The target was a DUF3783 domain-containing protein from Clostridium.

Target sequence: MENKSQVLIYGFTNDEISQIKETFNESKIPSILTLSESMAKMKINDIMEGKENLTDDTKLPDEKLVLFNNVSDKKIEKVIPAVIKISNKKPIFAVVTPVSINWSLKYLIEHMIDERSWYLKNNKK

Starting nanobody, numbered sequentially along the chain: QVQLVQSGGGLVQAGGSLRLSCAASVRGFTILAMGWYRQAPGKQRELVADILRSGSTLYADSGKGRFTISRDNAKNTVYLQMNRLKPEDTAVYYCHAHLRGRRTSDAWGQGTQVTVSS

Co-folded model of the target and the binder:
Amino acid sequence: MENKSQVLIYGFTNDEISQIKETFNESKIPSILTLSESMAKMKINDIMEGKENLTDDTKLPDEKLVLFNNVSDKKIEKVIPAVIKISNKKPIFAVVTPVSINWSLKYLIEHMIDERSWYLKNNKK
Amino acid sequence: QVQLVQSGGGLVQAGGSLRLSCAASVRGFTILAMGWYRQAPGKQRELVADILRSGSTLYADSGKGRFTISRDNAKNTVYLQMNRLKPEDTAVYYCHAHLRGRRTSDAWGQGTQVTVSS
């Protein structure tokens, strides 16, 4: 099965989602999947395959996420500024890797928060 | 320069326990996440457990409730305690580190065989 070019987004408002979808369509990114808190325990790979294992007992951090799978660097560099302009707060941007594809949505977000905290602590000036 | 050195493993009877250790020697990198993956013959490498610097953990369903991951950040060492082992746990176990330098990257240990006899 070929690796599908797609973007997963989480934590955006309905108005923001509409604008993001318009931006991604202009950049020829054909697949955008809107994530929900109910997917918190699902592996990234299972979410991308369209499987369901929803939960109502797991909270996600209050973050916005844009997760790229098999999207060229050129397209990523083009869309990031546009999404930042649309969003009411700075989103986390990440790419799916052979390691992170096995992580749950919750764990991936926690990892990105941990990395940001390390970066801020070590690059404050 | 990144080197992950694993210890532990071996042959154990079903119902037994093993403890795996992995010490990371890193230069020029910060270790963000560490974990354990396994690969049985004819299967893909799969997650067993992963742990962040913060102590937050992730467990695969196959070992949930039987396996415990822990980490010593000062020693850059991760541990996997495996209890109530089953023949289905037989695999080569690989230590993993998710690293931050100029870019993020992944490092793997050499692998250690765990064999659970019935």

All structures and binding effects described here were predicted from computed interfaces rather than measured.

Our model estimated that L32P/D50Y/H98Y greatly diminished binding. In the starting binder, Leu32 lay against target His111 and Glu115, Asp50 hydrogen-bonded to target Tyr107, and His98 touched target His111. The mutant could not be placed reliably on the target, and no single mutation could be blamed.

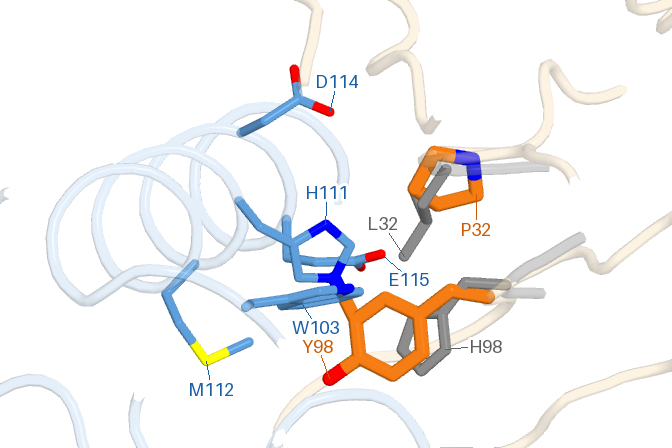
H98Y and L32P near target Trp103, His111, Met112, Asp114 and Glu115, with old side chains gray, new ones orange and target residues blue. Dashes in these pictures mark polar contacts in a single prediction; some don't hold up in repeat predictions, and the text doesn't count them.

Our model suggested that F29Y/I31V enhanced recognition of the target, and this mutant became the parent sequence. Neither CDR1 position made steady contact before or after, so the effect was probably indirect. Binder Tyr37, His98 and Thr104 gained hydrogen bonds to target Trp103, His111 and Glu115, respectively, while binder Ser56 lost one to target Glu110.

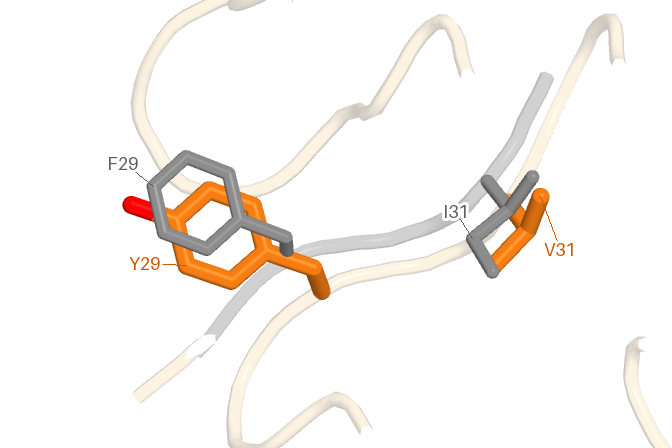
F29Y and I31V, with no target residue near enough to be drawn.

With D50M/H98T, the predicted affinity fell steeply. Binder Asp50 had rested against target Trp103 and Tyr107, hydrogen-bonding to the latter, and binder His98 had bonded to target His111. No dependable binding arrangement emerged to show what their replacements did.

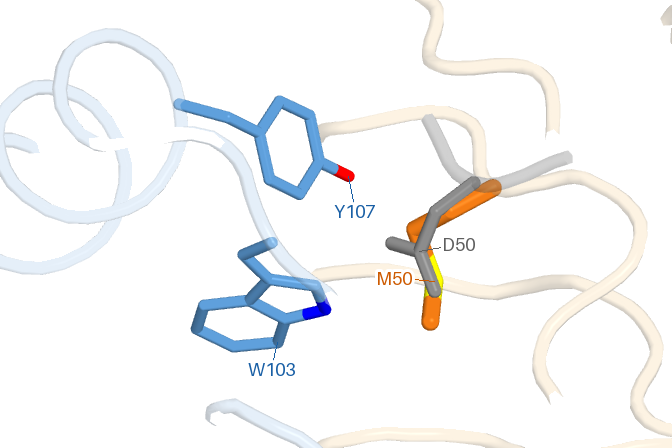
D50M beside target Trp103 and Tyr107.

In this binder, L32I sharply reduced predicted binding. Leucine had reached target His111, Glu115 and Trp118, whereas isoleucine reached only Trp118. The bond from binder Tyr37 to target Trp103 also disappeared, although CDR2 gained hydrogen bonds. Because the two side chains are isomers, shape was the likely cause, with branching near the backbone fitting this helical surface poorly.

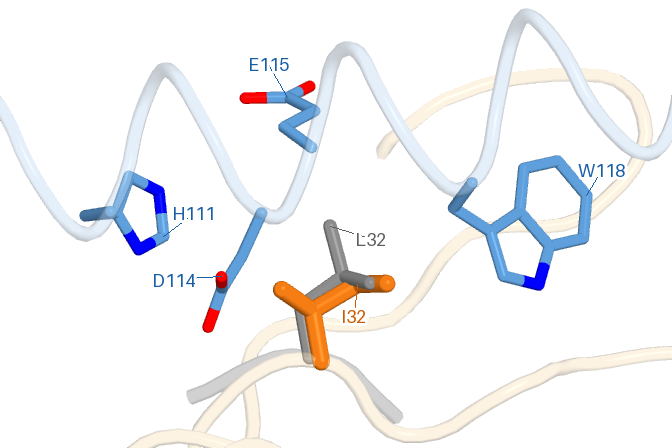
L32I beside target His111, Asp114, Glu115 and Trp118.

T30V/L32F/D50G left the nanobody a far stronger predicted binder and was carried into the parent sequence. In CDR1, Val30 kept threonine's packing against target Trp118 without its hydrogen bond, and Phe32 covered target Asp114, Glu115 and Trp118, giving up His111. In CDR2, Gly50 only grazed target Tyr107, while binder Ala33 now met target Trp103. Binder His98 switched its hydrogen bond to target Glu115. A broad ring at 32 and less bulk at 50 may have let the surfaces fit more closely, but their contributions were not separated.

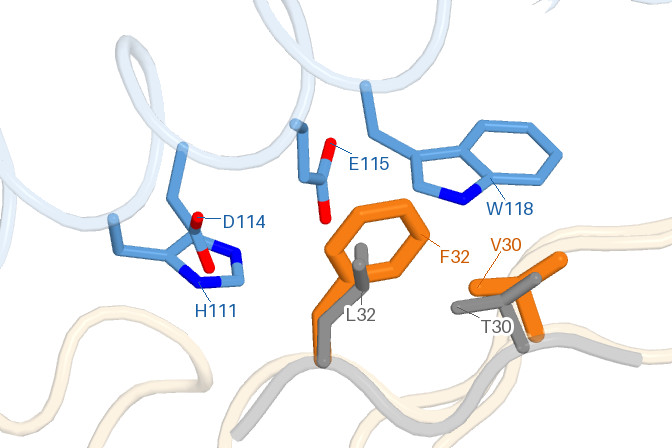
L32F and T30V with target His111, Asp114, Glu115 and Trp118.

Grafting F32L/R53M/T57V onto the parent sequence greatly loosened its modelled grip. The binder shifted, and Leu32 touched only target His111. In CDR2, Met53 lost the salt bridge and backbone hydrogen bond that arginine had made with target Asp114, and Val57 lost a glancing contact with target Tyr107. Binder Ala33 and Tyr37 also parted from target Trp103, so the disruption extended beyond the mutated sites.

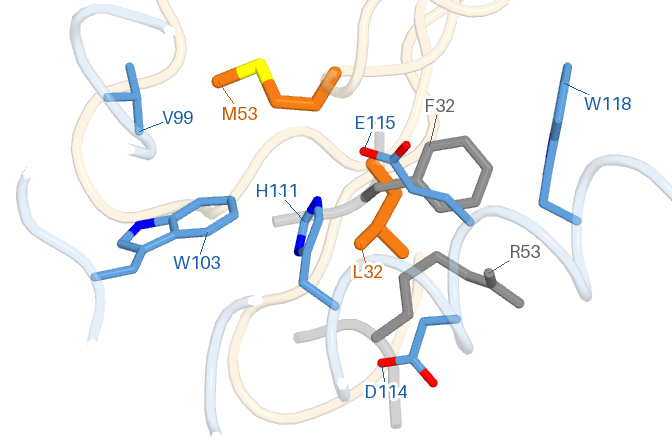
F32L and R53M with target Val99, Trp103, His111, Asp114, Glu115 and Trp118.

Our model estimated that H98G did not appreciably change binding, and the parent sequence was kept. This CDR3 histidine had touched target His111 and hydrogen-bonded to target Glu115, and glycine did neither. Even a well-connected side chain could apparently contribute little overall.

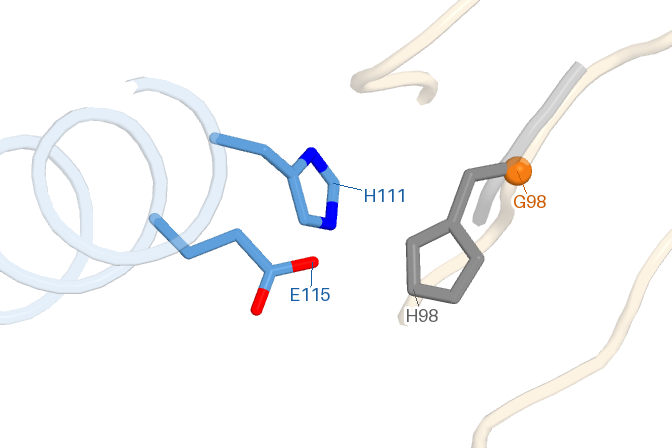
H98G beside target His111 and Glu115.

Our model suggested that L52I/R53S hindered recognition. Like leucine, binder Ile52 lay against target Tyr107, Glu110 and His111. Binder Ser53 kept the backbone bond to target Asp114 but replaced the salt bridge with a hydrogen bond. New bonds from binder Ser54 and Ser56 may not have repaid the lost charge pairing, although a cost from Ile52 could not be excluded.

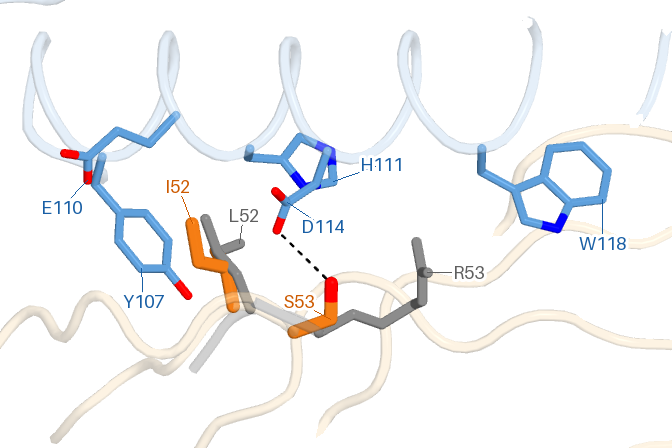
L52I and R53S with target Tyr107, Glu110, His111, Asp114 and Trp118.

With R53Y/D106T, the computed affinity dropped substantially. Binder Tyr53 merely brushed target Asp114 and Trp118, forfeiting arginine's salt bridge and backbone bond, while Thr106 in CDR3 preserved the contact with target Val99. Binder Tyr37 and His98 also lost their hydrogen bonds. The contacts pointed more toward position 53, though neither mutation was tested alone.

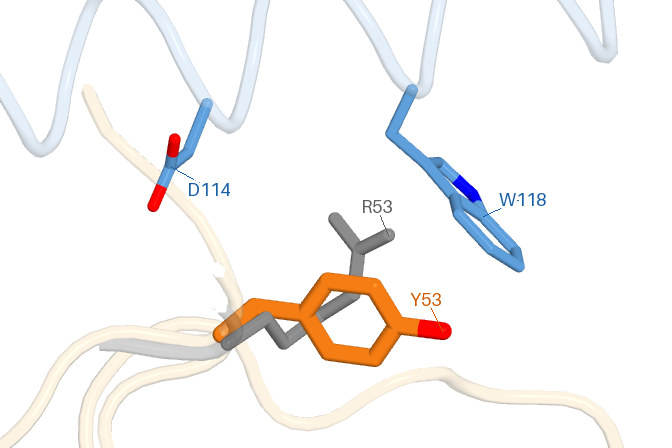
R53Y beside target Asp114 and Trp118.

In this binder, F32L/L58F/D106E strongly reduced predicted binding. Leu32 retained contact with target Glu115 and Trp118 but not Asp114. In CDR2, Phe58 stayed on target Tyr107 but exchanged Trp103 for Ser104, and binder Ala33 also left that tryptophan. Binder Glu106 still met target Val99. Poorer coverage of target Trp103 and the smaller side chain at 32 were both plausible costs.

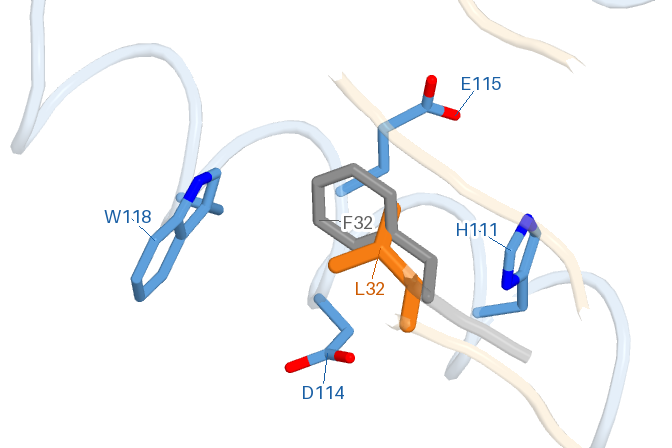
F32L beside target His111, Asp114, Glu115 and Trp118.

S105I made the nanobody a stronger predicted binder and joined the parent sequence. Neither serine nor isoleucine at this CDR3 position touched the target consistently, so the contacts did not explain the gain.

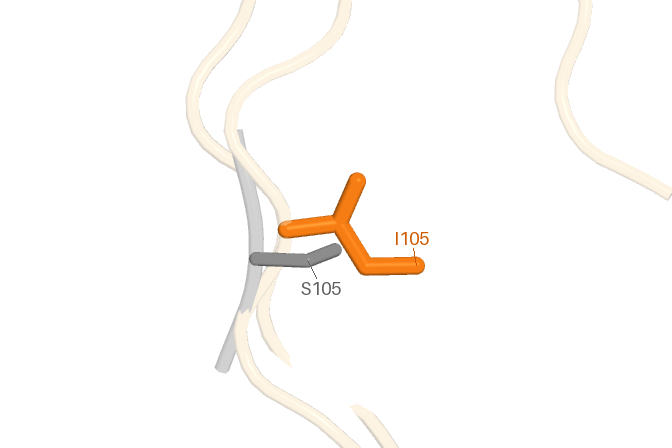
S105I, with no target residue close enough to be shown.

Grafting F32W/L58S/H96F onto the parent sequence severely loosened its predicted grip. In the updated parent, Phe32 lay against target Glu115, Trp118 and Tyr119, Leu58 against target Trp103 and Tyr107, and His96 of CDR3 against target Val99. The mutant found no convincing placement. Enlarging two packed side chains while shrinking a third may have spoiled the fit.

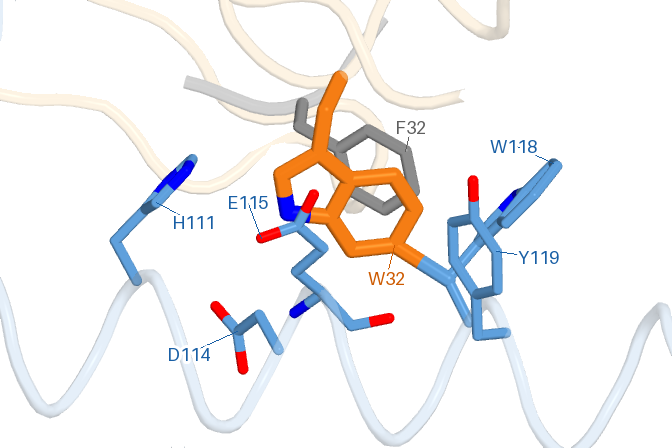
F32W with target His111, Asp114, Glu115, Trp118 and Tyr119.

Our model estimated that G50F/R100F greatly diminished binding. Binder Gly50 had skimmed target Tyr107, and Arg100 in CDR3 had formed a salt bridge with target Glu115. The mutant's position was uncertain, but phenylalanine cannot supply that charge, and a ring at 50 may have crowded the interface.

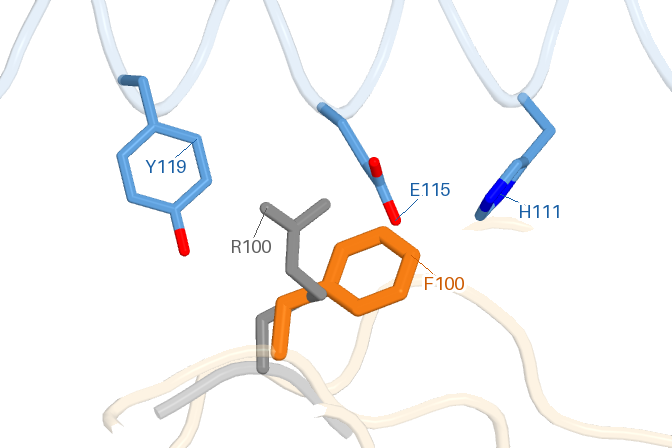
R100F laid onto the parent's pose, with target His111, Glu115 and Tyr119.

Our model suggested that G50R/H96L severely hindered recognition. The mutations replaced the binder's glycine near target Tyr107 and its histidine on target Val99, and no reliable complex resulted. As with tyrosine, methionine and phenylalanine, a large residue at 50 may have lacked room, although each came with other mutations.

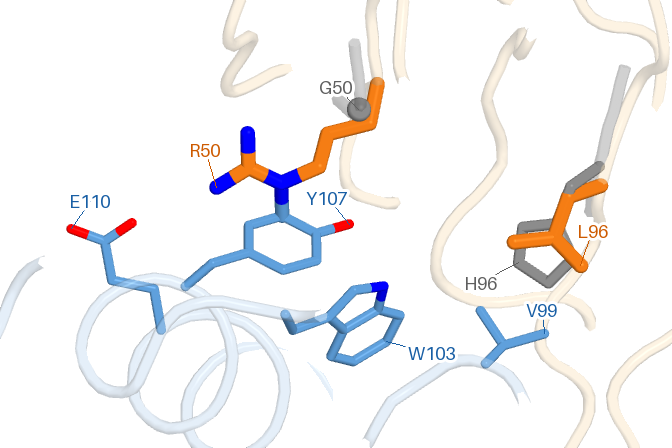
G50R and H96L with target Val99, Trp103, Tyr107 and Glu110.

With F32L/L58D, the expected affinity fell. Binder Leu32 touched target His111 and Glu115, abandoning Trp118 and Tyr119. Binder Asp58 remained against target Tyr107 and hydrogen-bonded to Ser104 but left Trp103. The added polar contacts, including a salt bridge from binder Arg53 to target Asp114, apparently did not replace the lost packing on aromatic rings.

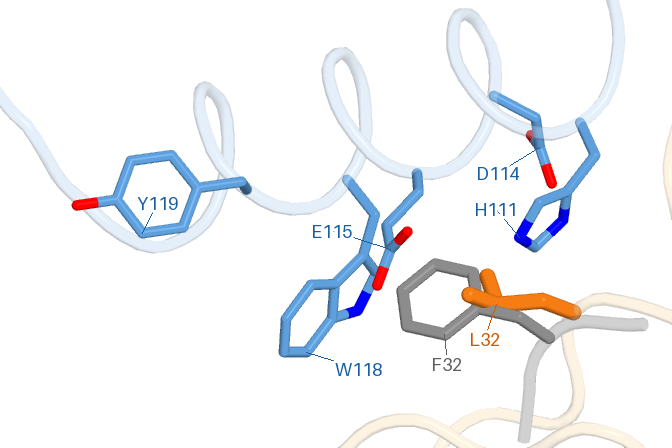
F32L with target His111, Asp114, Glu115, Trp118 and Tyr119.

In this binder, V30S/A33S/R100L reduced predicted binding. Ser30 added a hydrogen bond to the existing contact with target Trp118, and Ser33 stayed against target Trp103. Binder Leu100 touched target Glu115 and Trp118 but could not reproduce arginine's salt bridge. That loss was a plausible cause, as was the cost of burying two new hydroxyl groups.

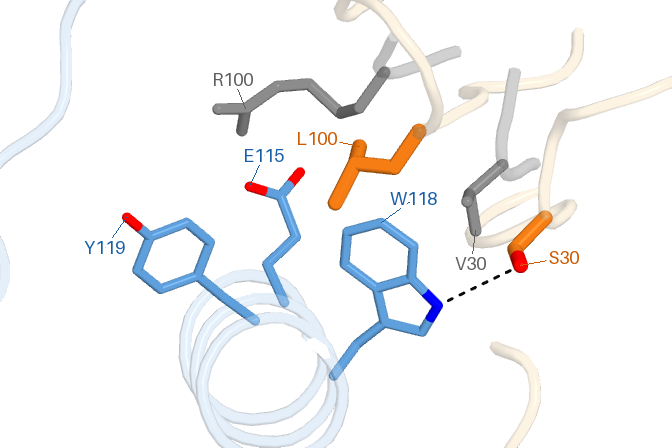
R100L and V30S with target Glu115, Trp118 and Tyr119.

The best design carried F29Y/T30V/I31V/L32F/D50G/S105I. Its interface was modelled with confidence, and it was predicted to bind far better than the starting nanobody.

Final sequence: QVQLVQSGGGLVQAGGSLRLSCAASVRGYVVFAMGWYRQAPGKQRELVAGILRSGSTLYADSGKGRFTISRDNAKNTVYLQMNRLKPEDTAVYYCHAHLRGRRTIDAWGQGTQVTVSS

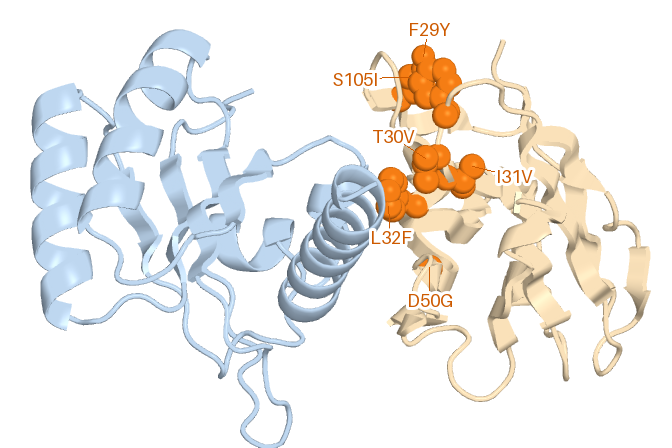
The whole final complex, with the target pale blue, the binder pale orange and side chains that differ from the start as orange spheres.

Overall, the predictions favored nonpolar packing on the target's aromatic residues. Binder Val30 and Phe32 covered target Trp118, with Phe32 extending to Glu115 and Tyr119, while binder Ala33, Leu52 and Leu58 together covered target Trp103 and Tyr107. They also favored glycine at binder position 50 and arginines at 53 and 100. In the final complex, Arg100 paired with target Glu115, whereas Arg53 made a backbone bond to target Asp114 and leaned on Trp118. Binder Tyr37 hydrogen-bonded to target Trp103, and binder His96 and Asp106 rested on target Val99. The binder's His98 appeared dispensable, while its Tyr29/Val31 pair and Ile105 helped without steady contact.

The clearest choice to avoid was isoleucine at binder position 32. On the less direct evidence of combined mutations, the predictions also disfavored returning to leucine at 32, bulky residues at 50, replacing leucine at 58, and removing either arginine.